The target was a Desulfosporosinus homolog of stage 0 sporulation protein A. Its site combined a helical face, partly hydrophobic and partly acidic, with neighboring loops.

Target sequence: MNINKINVLIADDNRAFNELLCEYLDCQNEIIVVGTAFDGLDAVDLIIKEEPDVVVLDIIMPKLDGVGVINKINSAKINRKPQFIMLSAMGDENITQQALDLGAKYFIQKPFDMDTLVNKIRELLYDKQLEVSA

Starting antibody Fv: VH: DVQLQESGPGLVKPSQSLSLTCSVTGYPITEEDLFSWIRQFPGNKLEWMGYILGDRARLFNPSLKSRFSITRDTSKNQFFLKLNSVTTEDTATYYCTRTEIGKRGFVFWGQGTSVTVSS VL: DIQLTQTTSSLSASLGDRVTISCRASQDIKNRLNWYQQKPDGTVKLLIYYASNLQSGVPSRFTASGSGRDYSLAISNLEQEDIATYFCQQSKSFPPTFGGGTKLEIK

Modelled complex:
Amino acid sequence: MNINKINVLIADDNRAFNELLCEYLDCQNEIIVVGTAFDGLDAVDLIIKEEPDVVVLDIIMPKLDGVGVINKINSAKINRKPQFIMLSAMGDENITQQALDLGAKYFIQKPFDMDTLVNKIRELLYDKQLEVSA
Amino acid sequence: DVQLQESGPGLVKPSQSLSLTCSVTGYPITEEDLFSWIRQFPGNKLEWMGYILGDRARLFNPSLKSRFSITRDTSKNQFFLKLNSVTTEDTATYYCTRTEIGKRGFVFWGQGTSVTVSS
Amino acid sequence: DIQLTQTTSSLSASLGDRVTISCRASQDIKNRLNWYQQKPDGTVKLLIYYASNLQSGVPSRFTASGSGRDYSLAISNLEQEDIATYFCQQSKSFPPTFGGGTKLEIK
């Protein structure tokens, strides 16, 4: 495990957004994008396979929504569970609250400034470093 | 036949806010469209100001700090610039563009609108 | 921020000539470089994307090449309509940035 890097998985059904966010995160020294998913079932598979530190997770997705993803990961046999940053729209407050109740770390309302997301990811890197400190 | 056209005031006083409109014709804007504002200062220097992608995300040039915002109105097929607390250094020609993510650049440009910040 | 330098700010040539405009990046931009033409009336057009690809509708007398930090735009068989300022722009890193421009004049 590299304590100077944070592994991020992006799960959102908007392909243009996934591409833009990957390109923006690739510019950040400490952030590694380990995968992208366009639906909730693919997101679960990639989270288990890649064991990312952080999942940027859209609430509403095909096949399995964000609550469903968190539920499946909470029940999964993995060494270290990721932190979830939820992306939600106005009107999704009920589903967003369910995700927070299941242990999602942060929520960000769309539309959002991408620097806000990067700052949250960096806060989680700092938390990861504190957990490992001697 | 995608066309972009900027509109707004040509003169703004220092410390006020600049608001510009980009009208898009020939194409209904979608959740996958990436639009941006670019300005050109006297002396030809071009500066990218920011992107907006659908109703999802925005990205701003750090040089503008928190003074700048982009919004859109799909019912009018428009997107907007707001720049707060302007100074004479914000005097420029402002362009709206339809942007290709990282790979192809700014494909469609408006004609530009000149804005002078002066008392 | 990645800086782009166009060391020649102004260039003078005759009709029918071939000219070359240079752009140097402050770091390797992995061919993520575009070229634009700005006419005297202020209108801007994308000419070249991803270092060497010709945008649809642009005459084939425009060509471009380069890699790493060094890129160039060439215009063959110069025509009167080529009077413009030419800008390079990088898309490797945020924010996207532009070169200072090279103004082409016909003598």
């Amino acid at each position: 495990m590299n304590i100077n890097k944070i592994n991020v998985l992006i799960a959102d059904d908007n392909r243009a957004f996934n591409e833009l966010l990957c390109e923006y995160l690739d510019c950040q020294n400490e952030i590694i994008v380990v995968g992208t998913a366009f639906d909730g079932l693919d997101a679960v598979d990639l989270i288990i396979k890649e064991e990312p530190d952080v999942v940027v997770l859209d609430i509403i997705m095909p096949k399995l929504d964000g609550v469903g993803v968190i539920n499946k990961i909470n029940s999964a046999k993995i060494n270290r569970k990721p932190q979830f940053i939820m992306l939600s729209a106005m009107g999704d407050e009920n589903i967003t609250q369910q995700a927070l109740d299941l242990g999602a770390k942060y929520f960000i309302q769309k539309p959002f400034d991408m620097d806000t997301l990067v700052n949250k990811i960096r806060e989680l890197l700092y938390d990861k470093q504190l957990e490992v400190s001697a | 036949d995608v066309q972009l056209q900027e509109s707004g005031p040509g003169l703004v006083k220092p410390s006020q806010s600049l608001s510009l409109t980009c009208s898009v014709t020939g194409y209904p804007i979608t959740e996958e469209d990436l639009f941006s504002w670019i300005r050109q200062f006297p002396g030809n220097k071009l500066e990218w100001m920011g992107y907006i992608l659908g109703d999802r995300a925005r990205l701003f040039n750090p040089s503008l700090k928190s003074r700048f915002s982009i919004t859109r109105d799909t019912s009018k097929n428009q997107f907007f610039l707001k720049l707060n607390s302007v100074t004479t250094e914000d005097t420029a020609t402002y362009y709206c563009t339809r942007t290709e993510i990282g790979k192809r650049g700014f494909v469609f440009w408006g004609q530009g609108t000149s804005v002078t910040v002066s008392s | 921020d990645i800086q782009l330098t166009q060391t020649t700010s102004s260039l003078s040539a005759s009709l029918g000539d071939r000219v070359t405009i240079s752009c140097r990046a402050s770091q390797d931009i992995k061919n993520r470089l575009n070229w634009y033409q700005q006419k005297p009336d202020g209108t801007v057009k994308l000419l070249i994307y991803y270092a060497s690809n010709l945008q649809s509708g642009v005459p084939s007398r425009f060509t471009a090449s380069g890699s790493g930090r060094d890129y160039s735009l060439a215009i063959s068989n110069l025509e009167q309509e080529d009077i413009a300022t030419y800008f390079c722009q990088q898309s490797k890193s945020f924010p996207p940035t532009f070169g200072g421009g090279t103004k082409l004049e016909i003598k």

Numbering runs sequentially along each chain; binder residues are marked VH or VL, and unmarked residues are the target's. The site centered on helical Ala16, Phe17, Leu20, Tyr24 and Met114, bordered by Glu19, Glu23 and the Lys110–Asp113 loop. Nothing here was made or tested: all structures and binding effects were computed.

## Variant 1: VH K103R, VL F94L

Predicted affinity with VH K103R and VL F94L was compromised. VH Arg103 formed a salt bridge with Glu23, which the lysine had only grazed. VL Leu94 kept the phenylalanine's contact with Tyr24 but lost Cys27, so reduced packing may have outweighed the new ion pair.

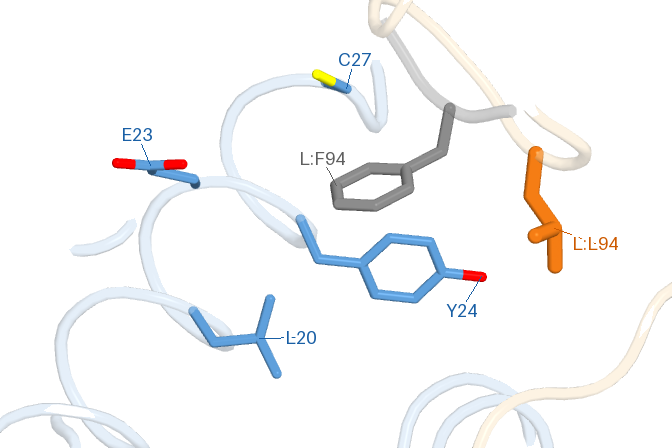
VL F94L near Leu20, Glu23, Tyr24 and Cys27, with the old side chain gray, the new orange and target residues blue. Each close-up shows one of several predicted models, with close polar atoms joined by dashes; some don't hold up in repeat predictions, and the text doesn't count them.

## Variant 2: VH L34P, VH R58G

In silico, VH L34P with VH R58G lowered affinity sharply, leaving no reliable pose. VH Leu34 had rested on Leu20, while VH Arg58 had paired with Asp113 and made backbone hydrogen bonds to Phe112 and Met114. Proline restricts a backbone and glycine loosens it, so either could have disturbed its loop.

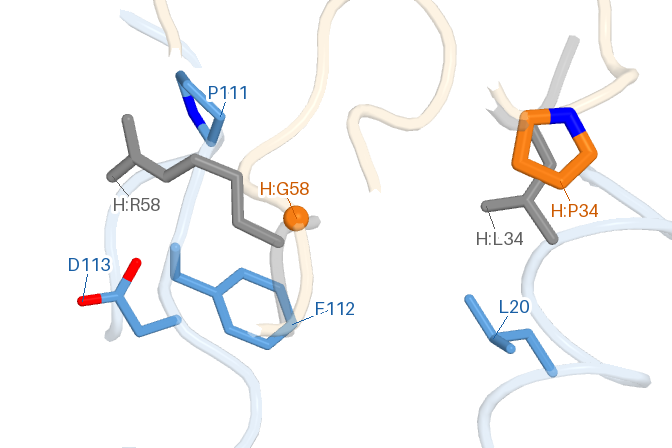
VH L34P and R58G, laid onto the earlier pose, near Leu20 and Pro111–Asp113.

## Variant 3: VH R58E

Applied to the working design, VH R58E was predicted to disfavor binding strongly. The complex could not be modelled with confidence. Glutamate put a negative charge where arginine had paired with Asp113, and repulsion plausibly disrupted the neighboring backbone bonds too.

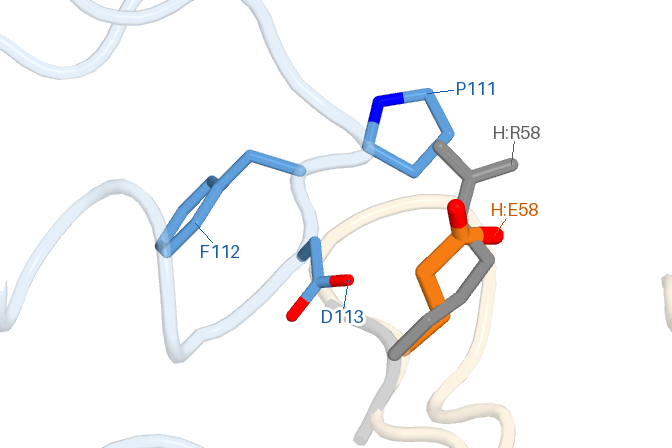
VH R58E beside Pro111, Phe112 and Asp113.

## Variant 4: VH R56K, VL S93N

Predicted affinity with VH R56K and VL S93N was essentially unaltered, and neither change was kept. VH Lys56 retained the arginine's salt bridges to Asp12 and Asp58 but lost Asp13; it also packed against Lys110, still a nearby like charge. VL Asn93 settled against Cys27, which serine had barely reached.

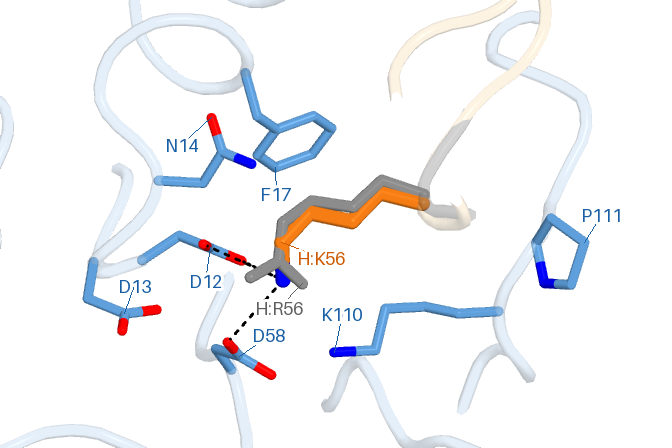
VH R56K among Asp12, Asp13, Asn14, Phe17, Asp58 and Lys110.

## Variant 5: VH L53R, VH R56K

In silico, VH L53R with VH R56K greatly reduced affinity, and no dependable pose emerged. VH Leu53 had covered Ala16, Phe17 and Leu20. Since VH Lys56 was tolerated in the previous variant, the likelier cause was forcing a charge onto that hydrophobic patch.

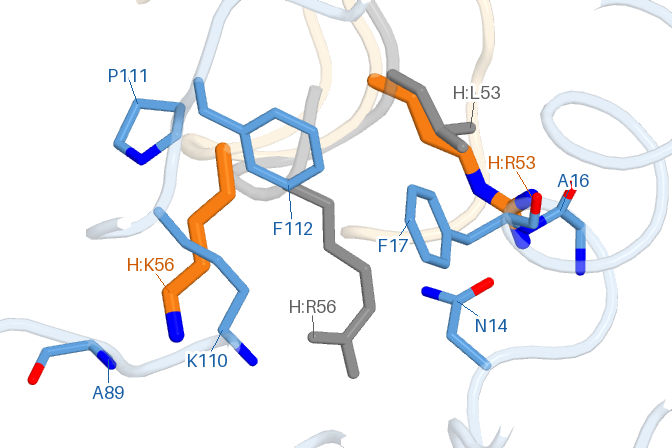
VH L53R and R56K, laid onto the earlier pose, near Ala16, Phe17 and Lys110–Phe112.

## Variant 6: VH A57K

On the working design, VH A57K was expected to disfavor binding heavily. Its placement on the target became uncertain. VH Ala57 had fitted against Phe17 and Met114, a nonpolar spot that probably could not accommodate a long, charged side chain.

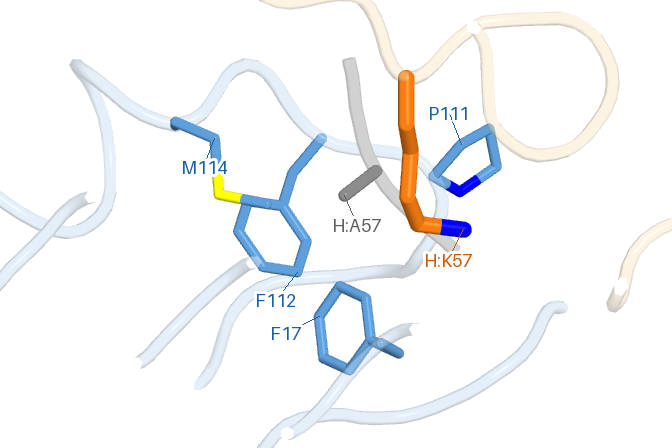
VH A57K near Phe17, Pro111, Phe112 and Met114.

## Variant 7: VL S93D

Predicted affinity with VL S93D was improved, and this became the working design. Like serine, VL Asp93 only brushed Cys27, so local contacts did not explain the gain. Elsewhere, VH Tyr51 met Met114, VH Arg58 hydrogen-bonded to the Pro111 backbone, and VH Arg56 gained packing on Lys110 while losing its bridge to Asp13.

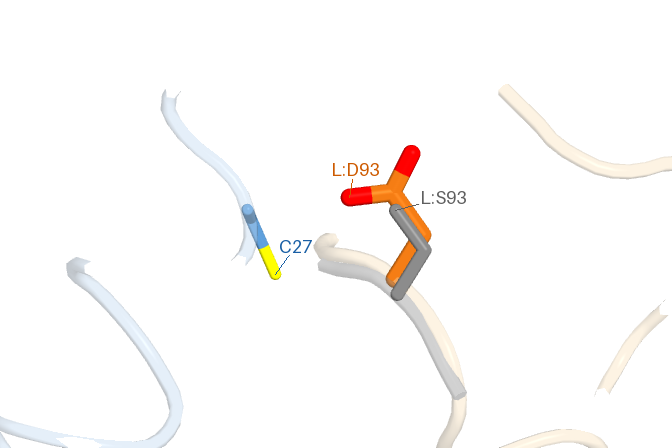
VL S93D beside Cys27.

## Variant 8: VH R56V, VH G102S

In silico, VH R56V with VH G102S raised affinity, and both were carried forward. VH Val56 gave up the salt bridges to Asp12 and Asp58 but kept its packing on Phe17 and Lys110 and its backbone bond to Phe112. Removing a positive charge beside Lys110 may have compensated. VH Ser102 added a backbone hydrogen bond to Glu19, which glycine had scarcely touched, so the credit could not be divided.

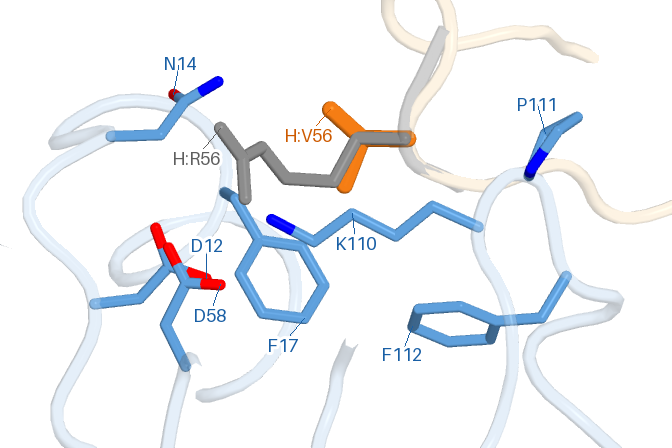
VH R56V among Asp12, Phe17, Asp58, Lys110 and Phe112.

## Variant 9: VH I101K, VH S102D

Applied to the working design, VH I101K with VH S102D disfavored binding in the model. VH Ile101 had lain across Ala16, Glu19 and Leu20, whereas lysine found no stable contact. VH Asp102 replaced the hydrogen bond to Glu19 with a nearby like charge. Lost packing and repulsion could both have contributed.

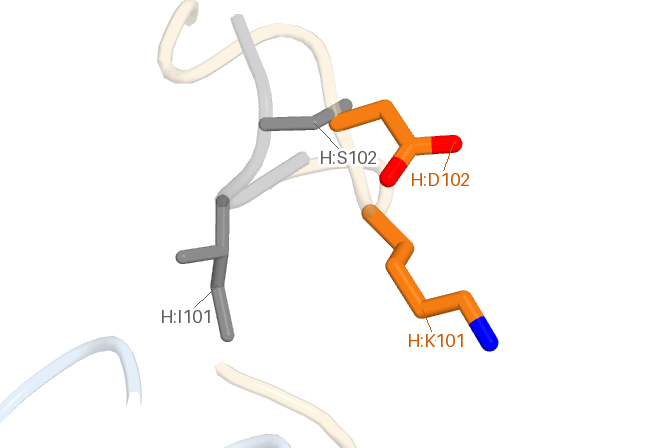
VH I101K and S102D, with the old binder laid onto the new pose and no target residue close enough to draw.

## Variant 10: VH Y51H, VH V56L

Predicted affinity with VH Y51H and VH V56L was severely compromised. VH Tyr51 had leaned on Leu20, but histidine made no lasting contact. VH Leu56 kept valine's contacts and added Asn14, yet VH Ala57 and VH Arg58 stopped packing on Phe112, and VH Glu32 left Ala16. Either change might have shifted the fit.

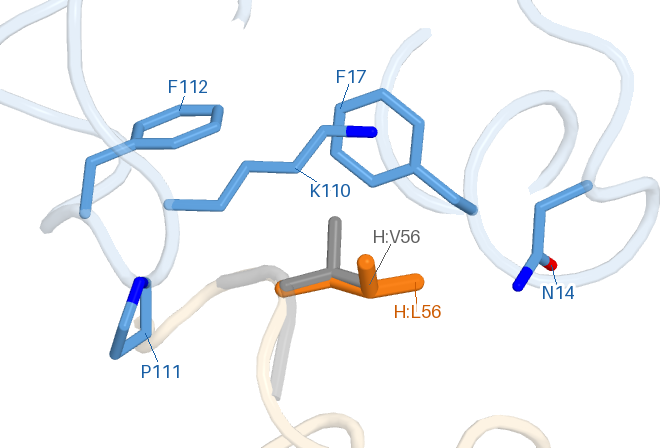
VH V56L near Asn14, Phe17 and Lys110–Phe112.

## Variant 11: VH A57D, VH I101V

In silico, VH A57D with VH I101V weakened affinity greatly. VH Asp57 held Phe17 but lost alanine's contacts with Phe112 and Met114, while the shorter VH Val101 lost Ala16. The backbone bond from VH Val56 to Phe112 also disappeared, and new VL contacts did not make up the deficit. As with lysine earlier, a charge at VH position 57 seemed poorly suited to its nonpolar surroundings.

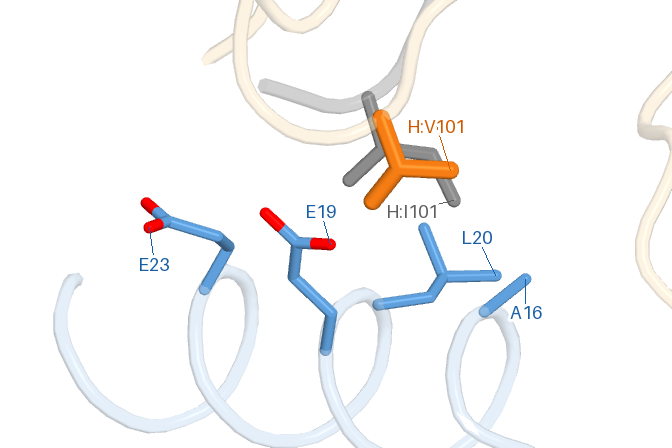
VH I101V near Ala16, Glu19, Leu20 and Glu23.

## Variant 12: VH I29M, VH L59I

On the working design, VH I29M with VH L59I was predicted to favor binding, and both were kept. Neither residue at VH position 29 touched the target consistently. VH Ile59 preserved leucine's contacts with Tyr24 and Met114 and added Leu20, suggesting a better-fitting shape, although an indirect effect of methionine remained possible. The gain came despite VH Tyr51 leaving Leu20 and VH Ser102 losing its bond to Glu19.

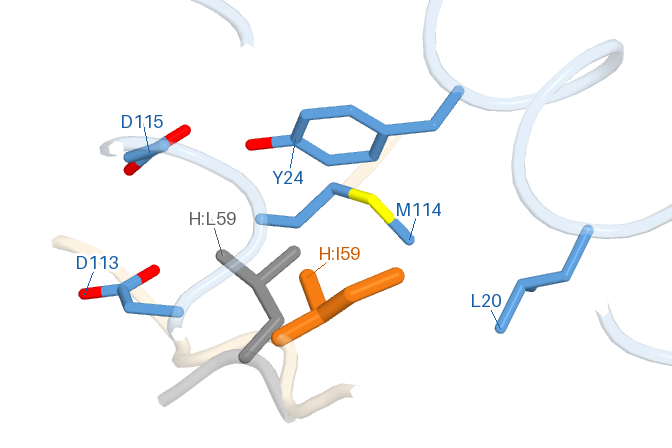
VH L59I near Leu20, Tyr24 and Met114.

## Variant 13: VH D55F, VH I101Y

Predicted affinity with VH D55F and VH I101Y was compromised. VH Phe55, like aspartate, only skimmed Lys110 and Pro111, probably leaving its ring exposed. VH Tyr101 made hydrogen bonds to Glu23 and the backbone of Glu19 and Leu20, but lost isoleucine's contact with Ala16, while VH Leu34 left Leu20. The added bonds apparently did not repay those costs.

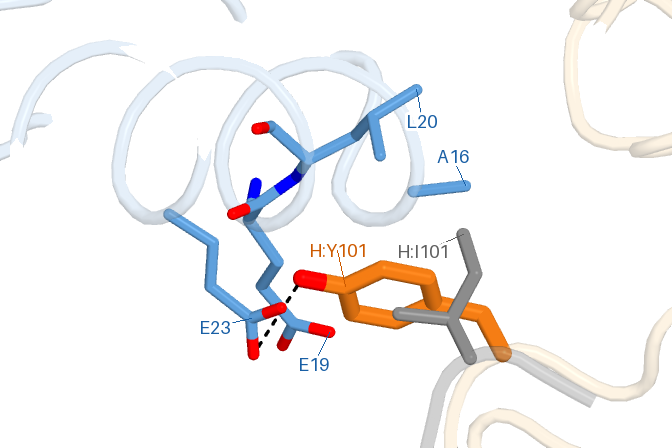
VH I101Y near Ala16, Glu19, Leu20 and Glu23.

## Variant 14: VH I59F

In silico, VH I59F lowered affinity. Phenylalanine touched the same Leu20, Tyr24 and Met114 as isoleucine, but VL Phe94 lost Cys27. The bulkier ring may have nudged the neighboring VL loop out of place.

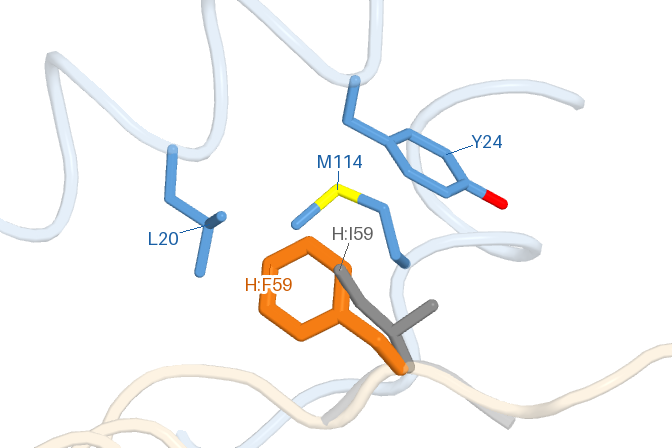
VH I59F among Leu20, Tyr24 and Met114.

## Variant 15: VH L34V, VH V56G

Applied to the working design, VH L34V with VH V56G was predicted to disfavor binding strongly. VH Val34 hardly reached Leu20, where leucine had packed. VH Gly56 lost valine's contacts with Phe17 and Lys110 and its backbone bond to Phe112. Both truncations probably loosened the interface, despite a new salt bridge between VH Asp55 and Lys110.

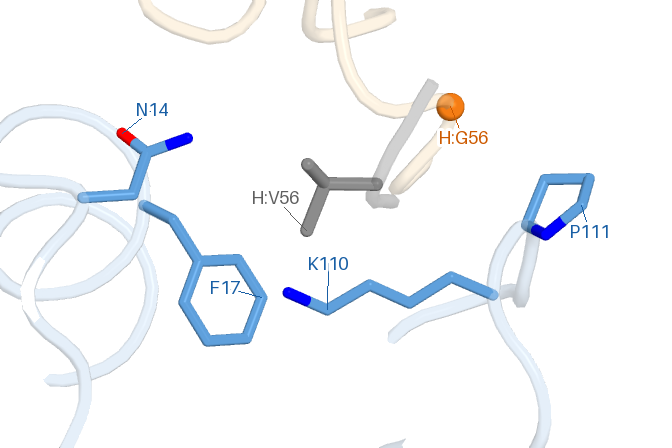
VH V56G near Asn14, Phe17, Lys110 and Pro111.

## The final design

Variant 12 was the best overall, combining VH I29M, R56V, L59I and G102S with VL S93D. Its predicted binding was far better than the start's, and its interface was modelled with confidence.

Final sequence: VH: DVQLQESGPGLVKPSQSLSLTCSVTGYPMTEEDLFSWIRQFPGNKLEWMGYILGDVARIFNPSLKSRFSITRDTSKNQFFLKLNSVTTEDTATYYCTRTEISKRGFVFWGQGTSVTVSS VL: DIQLTQTTSSLSASLGDRVTISCRASQDIKNRLNWYQQKPDGTVKLLIYYASNLQSGVPSRFTASGSGRDYSLAISNLEQEDIATYFCQQSKDFPPTFGGGTKLEIK

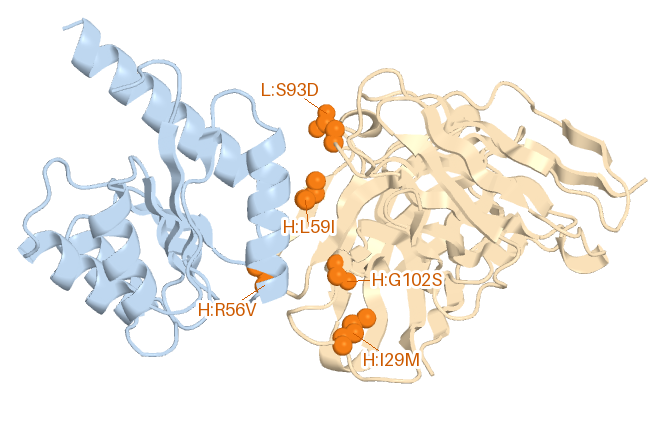
The final complex, with the target pale blue, the binder pale orange and side chains that differ from the start as orange spheres.

## What the target wanted

The predictions favored close nonpolar coverage of the helical face: VH Leu53 on Ala16, Phe17 and Leu20, VH Leu34 on Leu20, VH Ile101 on Ala16 and Glu19, and VL Phe94 on Tyr24 and Cys27. At VH position 59, isoleucine suited Leu20, Tyr24 and Met114 better than phenylalanine did.

They also favored a CDR-H2 backbone hydrogen-bonded to Phe112 and Met114, with a compact valine at VH position 56, a small uncharged residue at 57 and arginine at 58. At the rim, VH Arg104 paired with Glu23, and VL Asp93 helped for reasons that remained unclear.

The features to avoid, though often tested only in pairs, were charges at VH positions 53, 57 and 101, acids facing Asp113 or Glu19, and glycine or proline at packing positions. Extra salt bridges and hydrogen bonds did not rescue variants that gave up hydrophobic fit.